Designing a nanobody against a Pyrococcus DUF3783 domain-containing protein

Our target is a DUF3783 domain-containing protein from Pyrococcus: MRILAIGFSDSEVEKLRELVGDVVCIPEYCKDLVVEEIIQRDSLEGRCDWHFQRFIIIHGASSEEIKKIIKTVKTAFNNVIFAVTTPISLTWRLEELLNELIREHQYFMAMKSFKLG

Our starting nanobody, numbered sequentially along its chain, is: QVQLVESGGGLVQAGGSLRLSCGASGTLLIIDVMGWYRQASGKQRELVASISFDGGTDYADSVKGRFTISRDNAKNTVYLQMNSLKPEDTAVYYCKADLLGYDPDPDYWGQGTQVTVSS

This is the structural model for those sequences.
């Protein structure tokens, strides 16, 4: 299991690690790498606060673990986009994955706002 | 674009079978529960069957033993195999998907597919 974080400051990453354990802070130079390559790396150095949007991407976790991670992270952080890796998304460049996640998130938020009437 | 796309409805004789499909293949967000609901003319919408991300299922008593729900997590697709159909199963069948990490959206449904069971 790997938990990838983007859009969090150093102190926020420390908090994430207290909450959910080992969290990999994804630096900006990874944006052009394929997601699978990023997951295969033993460690990454750099800051992950280079993105305006918070992301948590979960790899290789059970449904129970995924639900627990999301519930726990939401106790401390707002405006987080959660995703899991799939055999398909593992083949994407990170930047492409993040852009599509934003697109999907914005779509669902717009749908909820429109339907509040 | 993220959409719930339903298929497989139609007209069938009592005792027959249909298989419904509903896909959300365009989404990268986490879908927790997928399910089928139905609404007969003049009645309230009711749960038919649901299946969670980890495979837990729930069925309405009226369909237990006749209907089987399944999902393909890689395709974000849910299926409803409907056997031994009865005229009472006639309804519009709606697909619903609940995103994990978000409050359920009470208005986020597929467009519906008509199932008509003739006697």
């Amino acid at each position: 299991m790997r938990i990838l974080a983007i859009g969090f400051s150093d102190s926020e990453v420390e908090k994430l690690r207290e909450l959910v354990g080992d969290v990999v802070c994804i630096p900006e130079y990874c944006k052009d790498l394929v997601v699978e390559e990023i997951i295969q790396r033993d460690s990454l150095e750099g800051r992950c606060d280079w993105h305006f949007q918070r992301f948590i991407i979960i790899h290789g976790a059970s449904s129970e673990e995924i639900k627990k991670i999301i519930k726990t992270v939401k106790t401390a952080f707002n405006n987080v986009i959660f995703a899991v890796t799939t055999p398909i998304s593992l083949t994407w460049r990170l930047e492409e994955l993040l852009n599509e996640l934003i697109r999907e998130h914005q779509y669902f938020m717009a749908m909820k706002s429109f339907k509040l009437g | 674009q993220v959409q719930l796309v339903e298929s497989g409805g139609g007209l069938v004789q009592a005792g027959g079978s249909l298989r419904l499909s509903c896909g959300a293949s365009g989404t990268l967000l986490i879908i927790d529960v997928m399910g089928w609901y139905r609404q007969a003319s003049g009645k309230q919408r009711e749960l038919v069957a649901s299946i969670s991300f980890d495979g837990g299922t729930d069925y309405a008593d009226s369909v237990k033993g006749r209907f089987t729900i399944s999902r393909d997590n890689a395709k974000n697709t849910v299926y409803l195999q409907m056997n031994s159909l009865k005229p009472e199963d006639t309804a519009v069948y709606y697909c619903k998907a609940d995103l994990l990490g978000y409050d359920p959206d009470p208005d986020y449904w597929g467009q519906g597919t008509q199932v008509t069971v003739s006697s």

Every structure and every effect on binding here comes from computer prediction, and none has been measured.

We begin with Asp32 to Leu, in the nanobody's CDR1 loop, where the aspartate forms a salt bridge with the target's Lys67. The variant comes out behind in the prediction, so the starting design remains our parent. No reliable binding arrangement emerges, plausibly because leucine cannot pair with the lysine's charge.

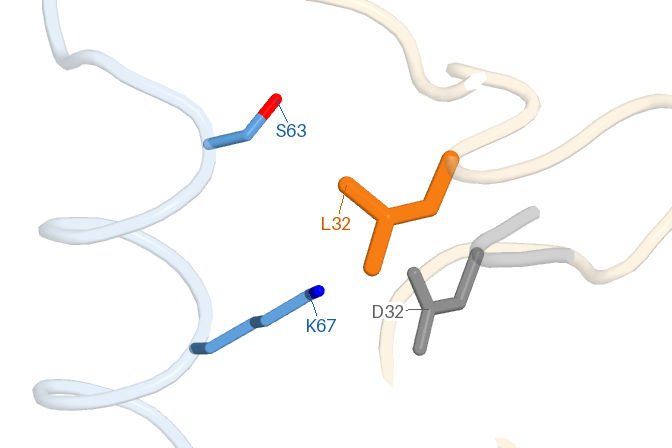
Asp32 to Leu beside Ser63 and Lys67, with the old side chain gray, the new one orange and target residues blue. Dashes in these pictures mark polar contacts in a single prediction; the discussion ignores those that don't recur across predictions.

Now take Tyr102 to Phe, in CDR3. The tyrosine lies against the target's His105 and hydrogen-bonds to it. This variant is predicted to bind much more tightly and becomes the parent. The new ring touches the target's His105, Phe108 and Met109, and its backbone bonds to Lys74. Removing the hydroxyl seems to let it settle among greasy neighbors, outweighing the hydrogen bonds lost here and nearby.

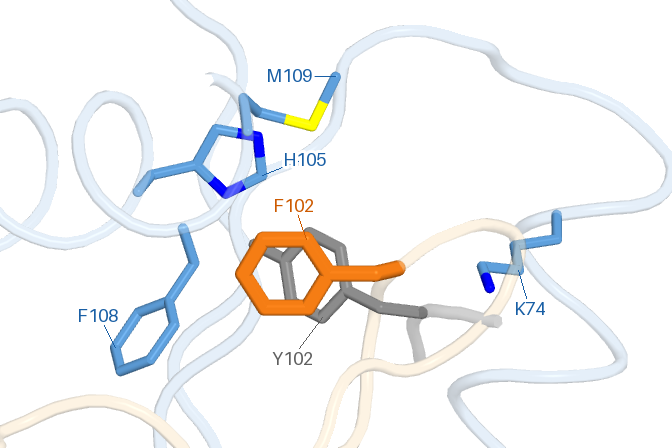
Tyr102 to Phe with the target's Lys74, His105, Phe108 and Met109.

Back in CDR1, we have Leu29 to Val. The leucine rests on the target's Glu104 and Phe108, and its backbone bonds to that glutamate. The prediction puts the variant behind the parent. Valine keeps the bond and the Phe108 contact, but appears too short to pack against Glu104 as well.

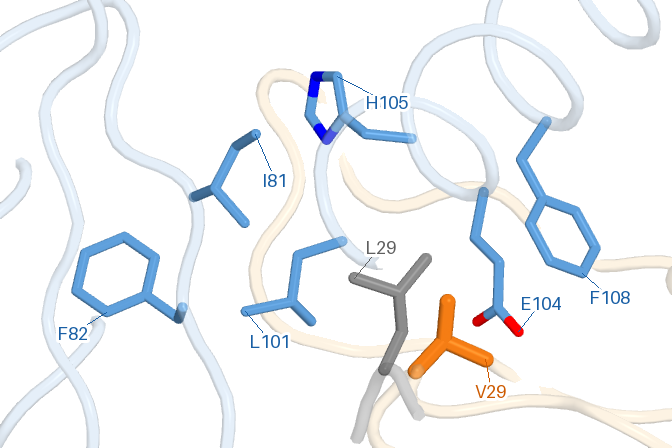
Leu29 to Val near the target's Leu101, Glu104 and Phe108.

Leu29 to Phe puts a ring in place of that same leucine on Glu104 and Phe108. Predicted binding is much weaker. The ring touches both, plus the target's Ile81, Leu101 and His105, yet the backbone bond disappears. Its bulk probably displaces the loop, so touching more residues need not mean fitting better.

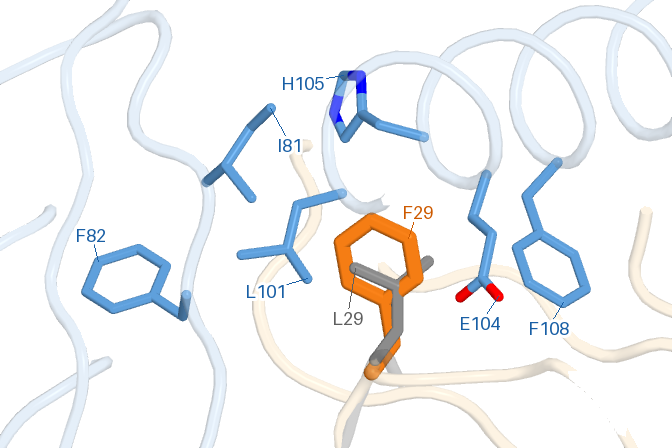
Leu29 to Phe among the target's Ile81, Leu101, Glu104, His105 and Phe108.

The target's Phe108 also supports a CDR3 leucine, which the mutation Leu99 to Trp replaces. This variant comes out far behind in the prediction. Tryptophan finds no partner beyond Phe108, and the nanobody's Val2 slips off the target's Glu104. Crowding may be responsible, though the contacts hardly explain so large a drop.

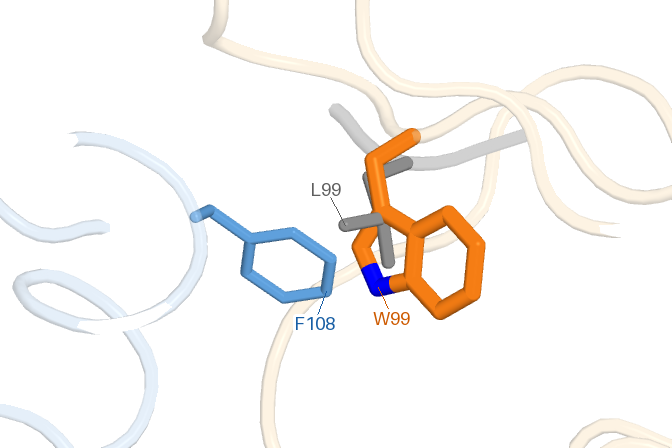
Leu99 to Trp beside the target's Phe108.

With Asp32 to Glu, we lengthen the nanobody's acidic partner for the target's Lys67. The variant is predicted to bind more weakly. The salt bridge survives, and glutamate even packs along the lysine, so the contacts offer no clear cause. Perhaps the longer, more flexible chain costs more to hold in place.

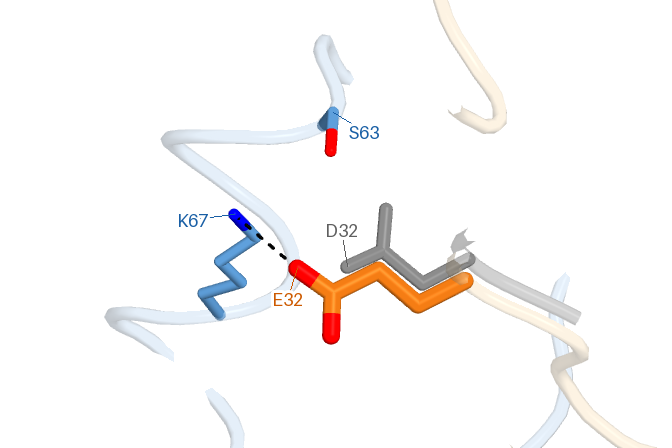
Asp32 to Glu with the target's Ser63 and Lys67.

Next is Gly101 to Trp, where CDR3 just brushes the target's Ile70, Lys74, Val80 and Phe82. In the prediction it falls far behind, with no dependable placement on the target. A glycine with few contacts can look like free space, but the loop may pass too close here to admit a large ring.

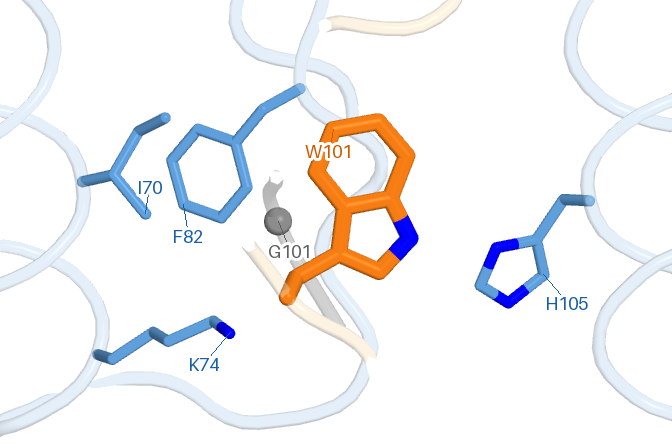
Gly101 to Trp near the target's Ile70, Lys74, Phe82 and His105.

Gly26 to Lys changes a CDR1 glycine that grazes the target's Glu100 and Glu104. Predicted binding is about level, and we keep the parent. Despite those acids, lysine forms no salt bridge and only skims Glu104, suggesting that it points mostly into solvent.

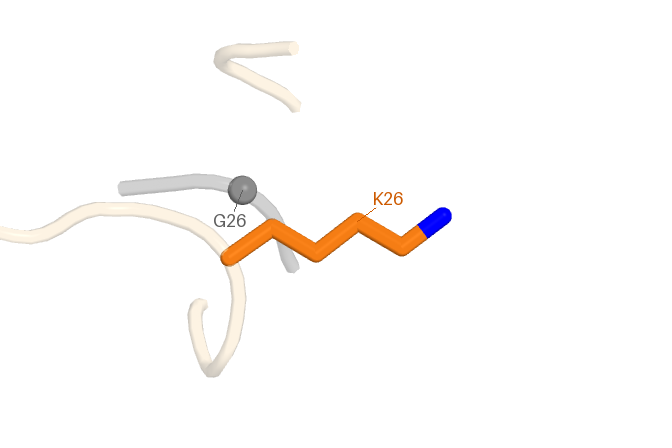
Gly26 to Lys, with no target residue close enough to be drawn.

Consider Asp103 to Leu, in CDR3, where the aspartate's backbone hydrogen-bonds to the target's Lys112. The variant is predicted to bind far more weakly, and no convincing complex forms. Leucine has the same backbone atoms, so the side chain presumably matters, either by shaping the loop or by offering negative charge near the target's lysines.

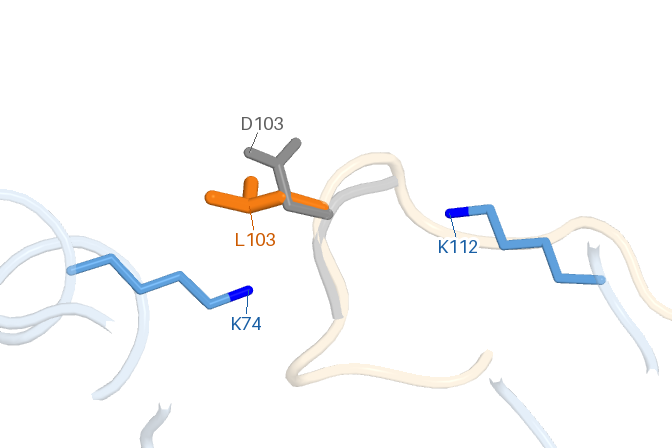
Asp103 to Leu with the target's Lys74 and Lys112.

Leu28 to Phe alters a CDR1 residue that sits against the target's Trp92, Leu97, Glu100 and Glu104, with a backbone bond to the last. The prediction is essentially a tie, so the parent stays. The ring keeps that bond and trades packing on Glu104 for the target's Ile88 and Ser89. Extra hydrophobic bulk apparently fits here but earns nothing.

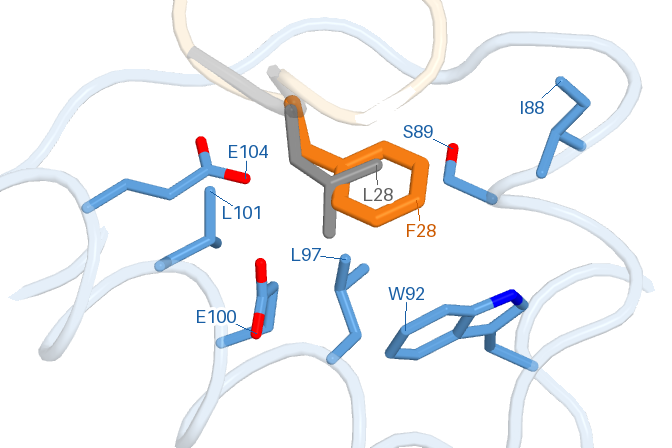
Leu28 to Phe among the target's Ile88, Ser89, Trp92, Leu97, Glu100 and Glu104.

We move to CDR2 for Phe53 to Leu, where the ring leans on the target's Ser63 and Ile66. The variant comes out ahead in the prediction, and we carry it forward as the parent. Leucine touches only Ser63, and a few contacts elsewhere lapse, but the nanobody's Asp54 gains a salt bridge to the target's Lys67. The smaller side chain may let its neighbor reach that charge.

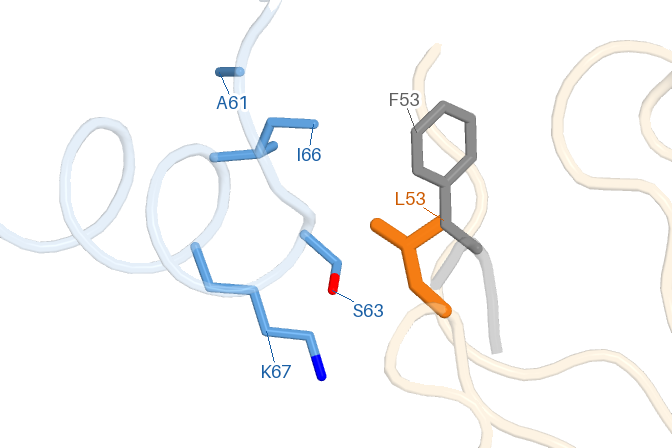
Phe53 to Leu beside the target's Ser63, Ile66 and Lys67.

Leu99 to Thr returns us to the CDR3 leucine on the target's Phe108. Weaker binding is predicted. Threonine makes no lasting contact, and the nanobody's Val2 loses hold of the target's Glu104 and Phe108, although hydrogen bonds appear elsewhere. Together with the tryptophan result, this suggests a need for a medium-sized hydrophobic side chain.

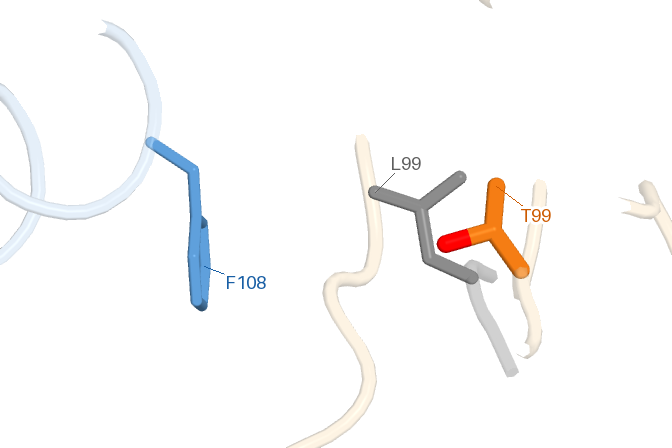
Leu99 to Thr next to the target's Phe108.

In Gly26 to Asn, the CDR1 glycine being replaced is only just in reach of the target's Glu104. The prediction shows no real change, and the parent stands. Asparagine is just as loosely engaged, which again suggests a position at the rim of the interface.

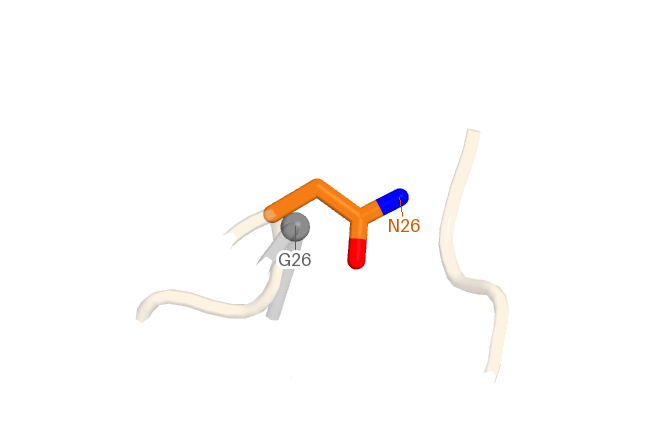
Gly26 to Asn, with no target residue near enough to appear.

What about Leu29 to Pro, replacing the leucine that packs on the target's Glu104 and Phe108 and bonds to the former? It comes out about even in the prediction and is not adopted. Proline lacks a backbone NH and loses the bond, but still packs on both residues. That compact double contact seems to matter more than the bond.

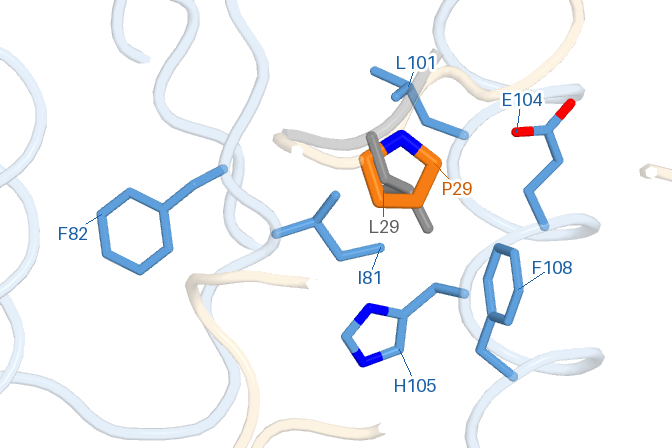
Leu29 to Pro with the target's Glu104 and Phe108 and their neighbors.

Gly101 to Met adds a flexible side chain where CDR3 skirts the target's Ile70, Lys74, Val80 and Phe82. Predicted binding weakens sharply, and the nanobody finds no trustworthy position. As with tryptophan, there may be no room, or the loop may need a backbone shape that glycine adopts most easily.

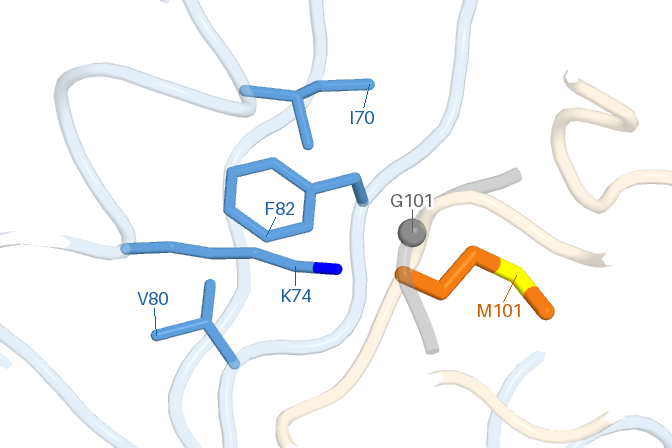
Gly101 to Met among the target's Ile70, Lys74, Val80 and Phe82.

Leu29 to Asn swaps the leucine on the target's Glu104 and Phe108 for a polar residue of similar size. The variant lands behind the parent in the prediction. Asparagine hydrogen-bonds to Glu104 but packs on neither residue, and that bond seems a poor substitute for nonpolar contact.

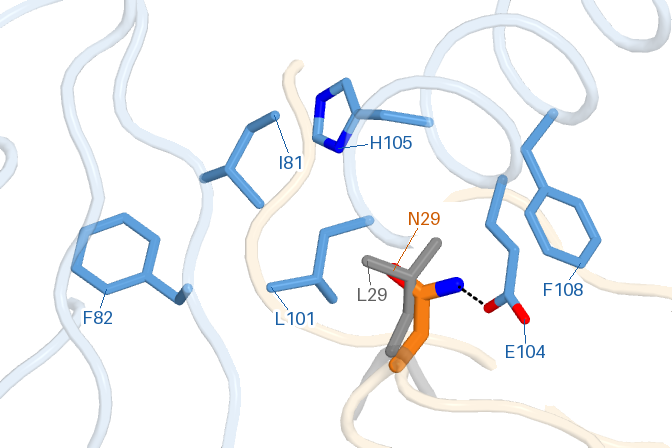
Leu29 to Asn near the target's Leu101, Glu104 and Phe108.

One residue along is Ile30 to Val. This CDR1 isoleucine lies on the target's Ile66 and the strand residues Phe82, Ala83 and Val84. Predicted binding scarcely moves, so we retain isoleucine. Valine gives up Ile66 and Val84 but picks up the target's Ile70, and its similar branched shape probably serves about as well.

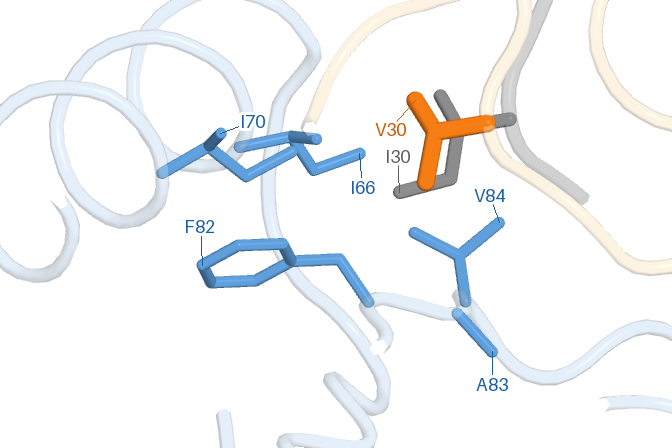
Ile30 to Val against the target's Ile66, Ile70, Phe82, Ala83 and Val84.

Leu28 to Ser removes the leucine's bulk from the target's Trp92, Leu97, Glu100 and Glu104, the last also its backbone partner. This variant is predicted to bind more tightly and takes over as parent. Serine bonds to the backbone of the target's Val84, through both its own backbone and its hydroxyl, and also to the target's Ser89. The nanobody's Gln1 and Thr27 gain bonds to the target's Glu104, while Leu29 loses its own. A small polar residue apparently lets CDR1 fasten onto the strand's edge.

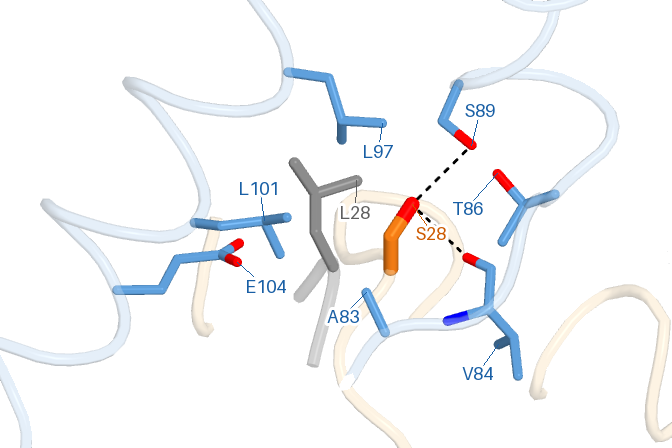
Leu28 to Ser near the target's Val84, Ser89, Leu97 and Glu104.

Ile30 to Met changes the isoleucine now nestled against the target's Ile66, Ile70, Phe82, Ala83 and Val84. The prediction leaves this variant far behind, without a credible bound structure. Since valine was tolerated, the patch probably suits short, branched side chains better than a long, flexible one.

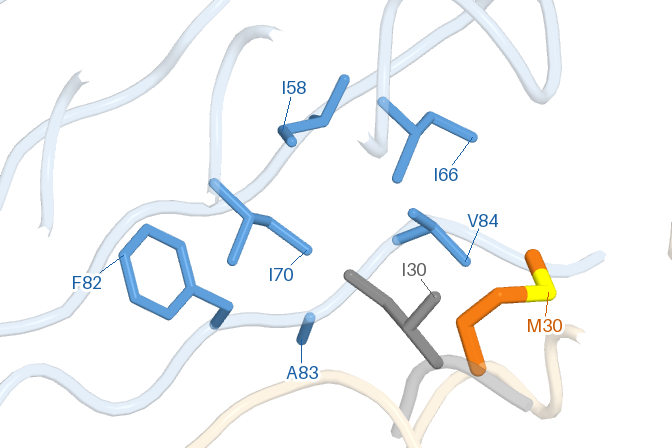
Ile30 to Met with the target's Ile66, Ile70, Phe82, Ala83 and Val84.

Our best design therefore combines Tyr102 to Phe, Phe53 to Leu and Leu28 to Ser. It is predicted to bind much more tightly than the starting nanobody, with a confidently modelled interface.

Its sequence is: QVQLVESGGGLVQAGGSLRLSCGASGTSLIIDVMGWYRQASGKQRELVASISLDGGTDYADSVKGRFTISRDNAKNTVYLQMNSLKPEDTAVYYCKADLLGFDPDPDYWGQGTQVTVSS

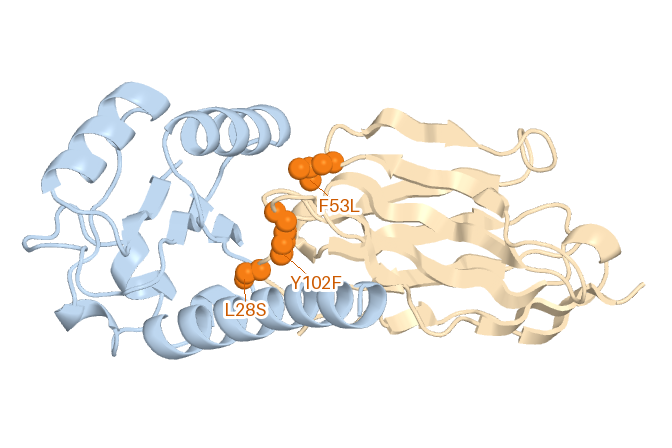
The final complex, with the target pale blue, the nanobody pale orange and the side chains that differ from the start as orange spheres.

So what does this target want? The predictions favor well-fitted nonpolar side chains around its Phe108: on the nanobody, phenylalanine at 102, leucine at 99, and leucine or proline at 29. Against the target's Phe82 to Val84 strand, they favor isoleucine or valine at nanobody position 30, with serine at 28 bonding to the strand's backbone. The target's Lys67 is best served by the nanobody's Asp32 and Asp54, with leucine at 53 alongside.

The predictions also favor keeping the nanobody's Gly101 and Asp103, while position 26 seems indifferent to the changes tried. What they discourage is large rings at 29 and 99, polar residues at either site, a longer chain at 30 or 32, and bulk at 101. Each of the three predicted gains comes from making a side chain smaller, in a place where that seems to allow a better fit.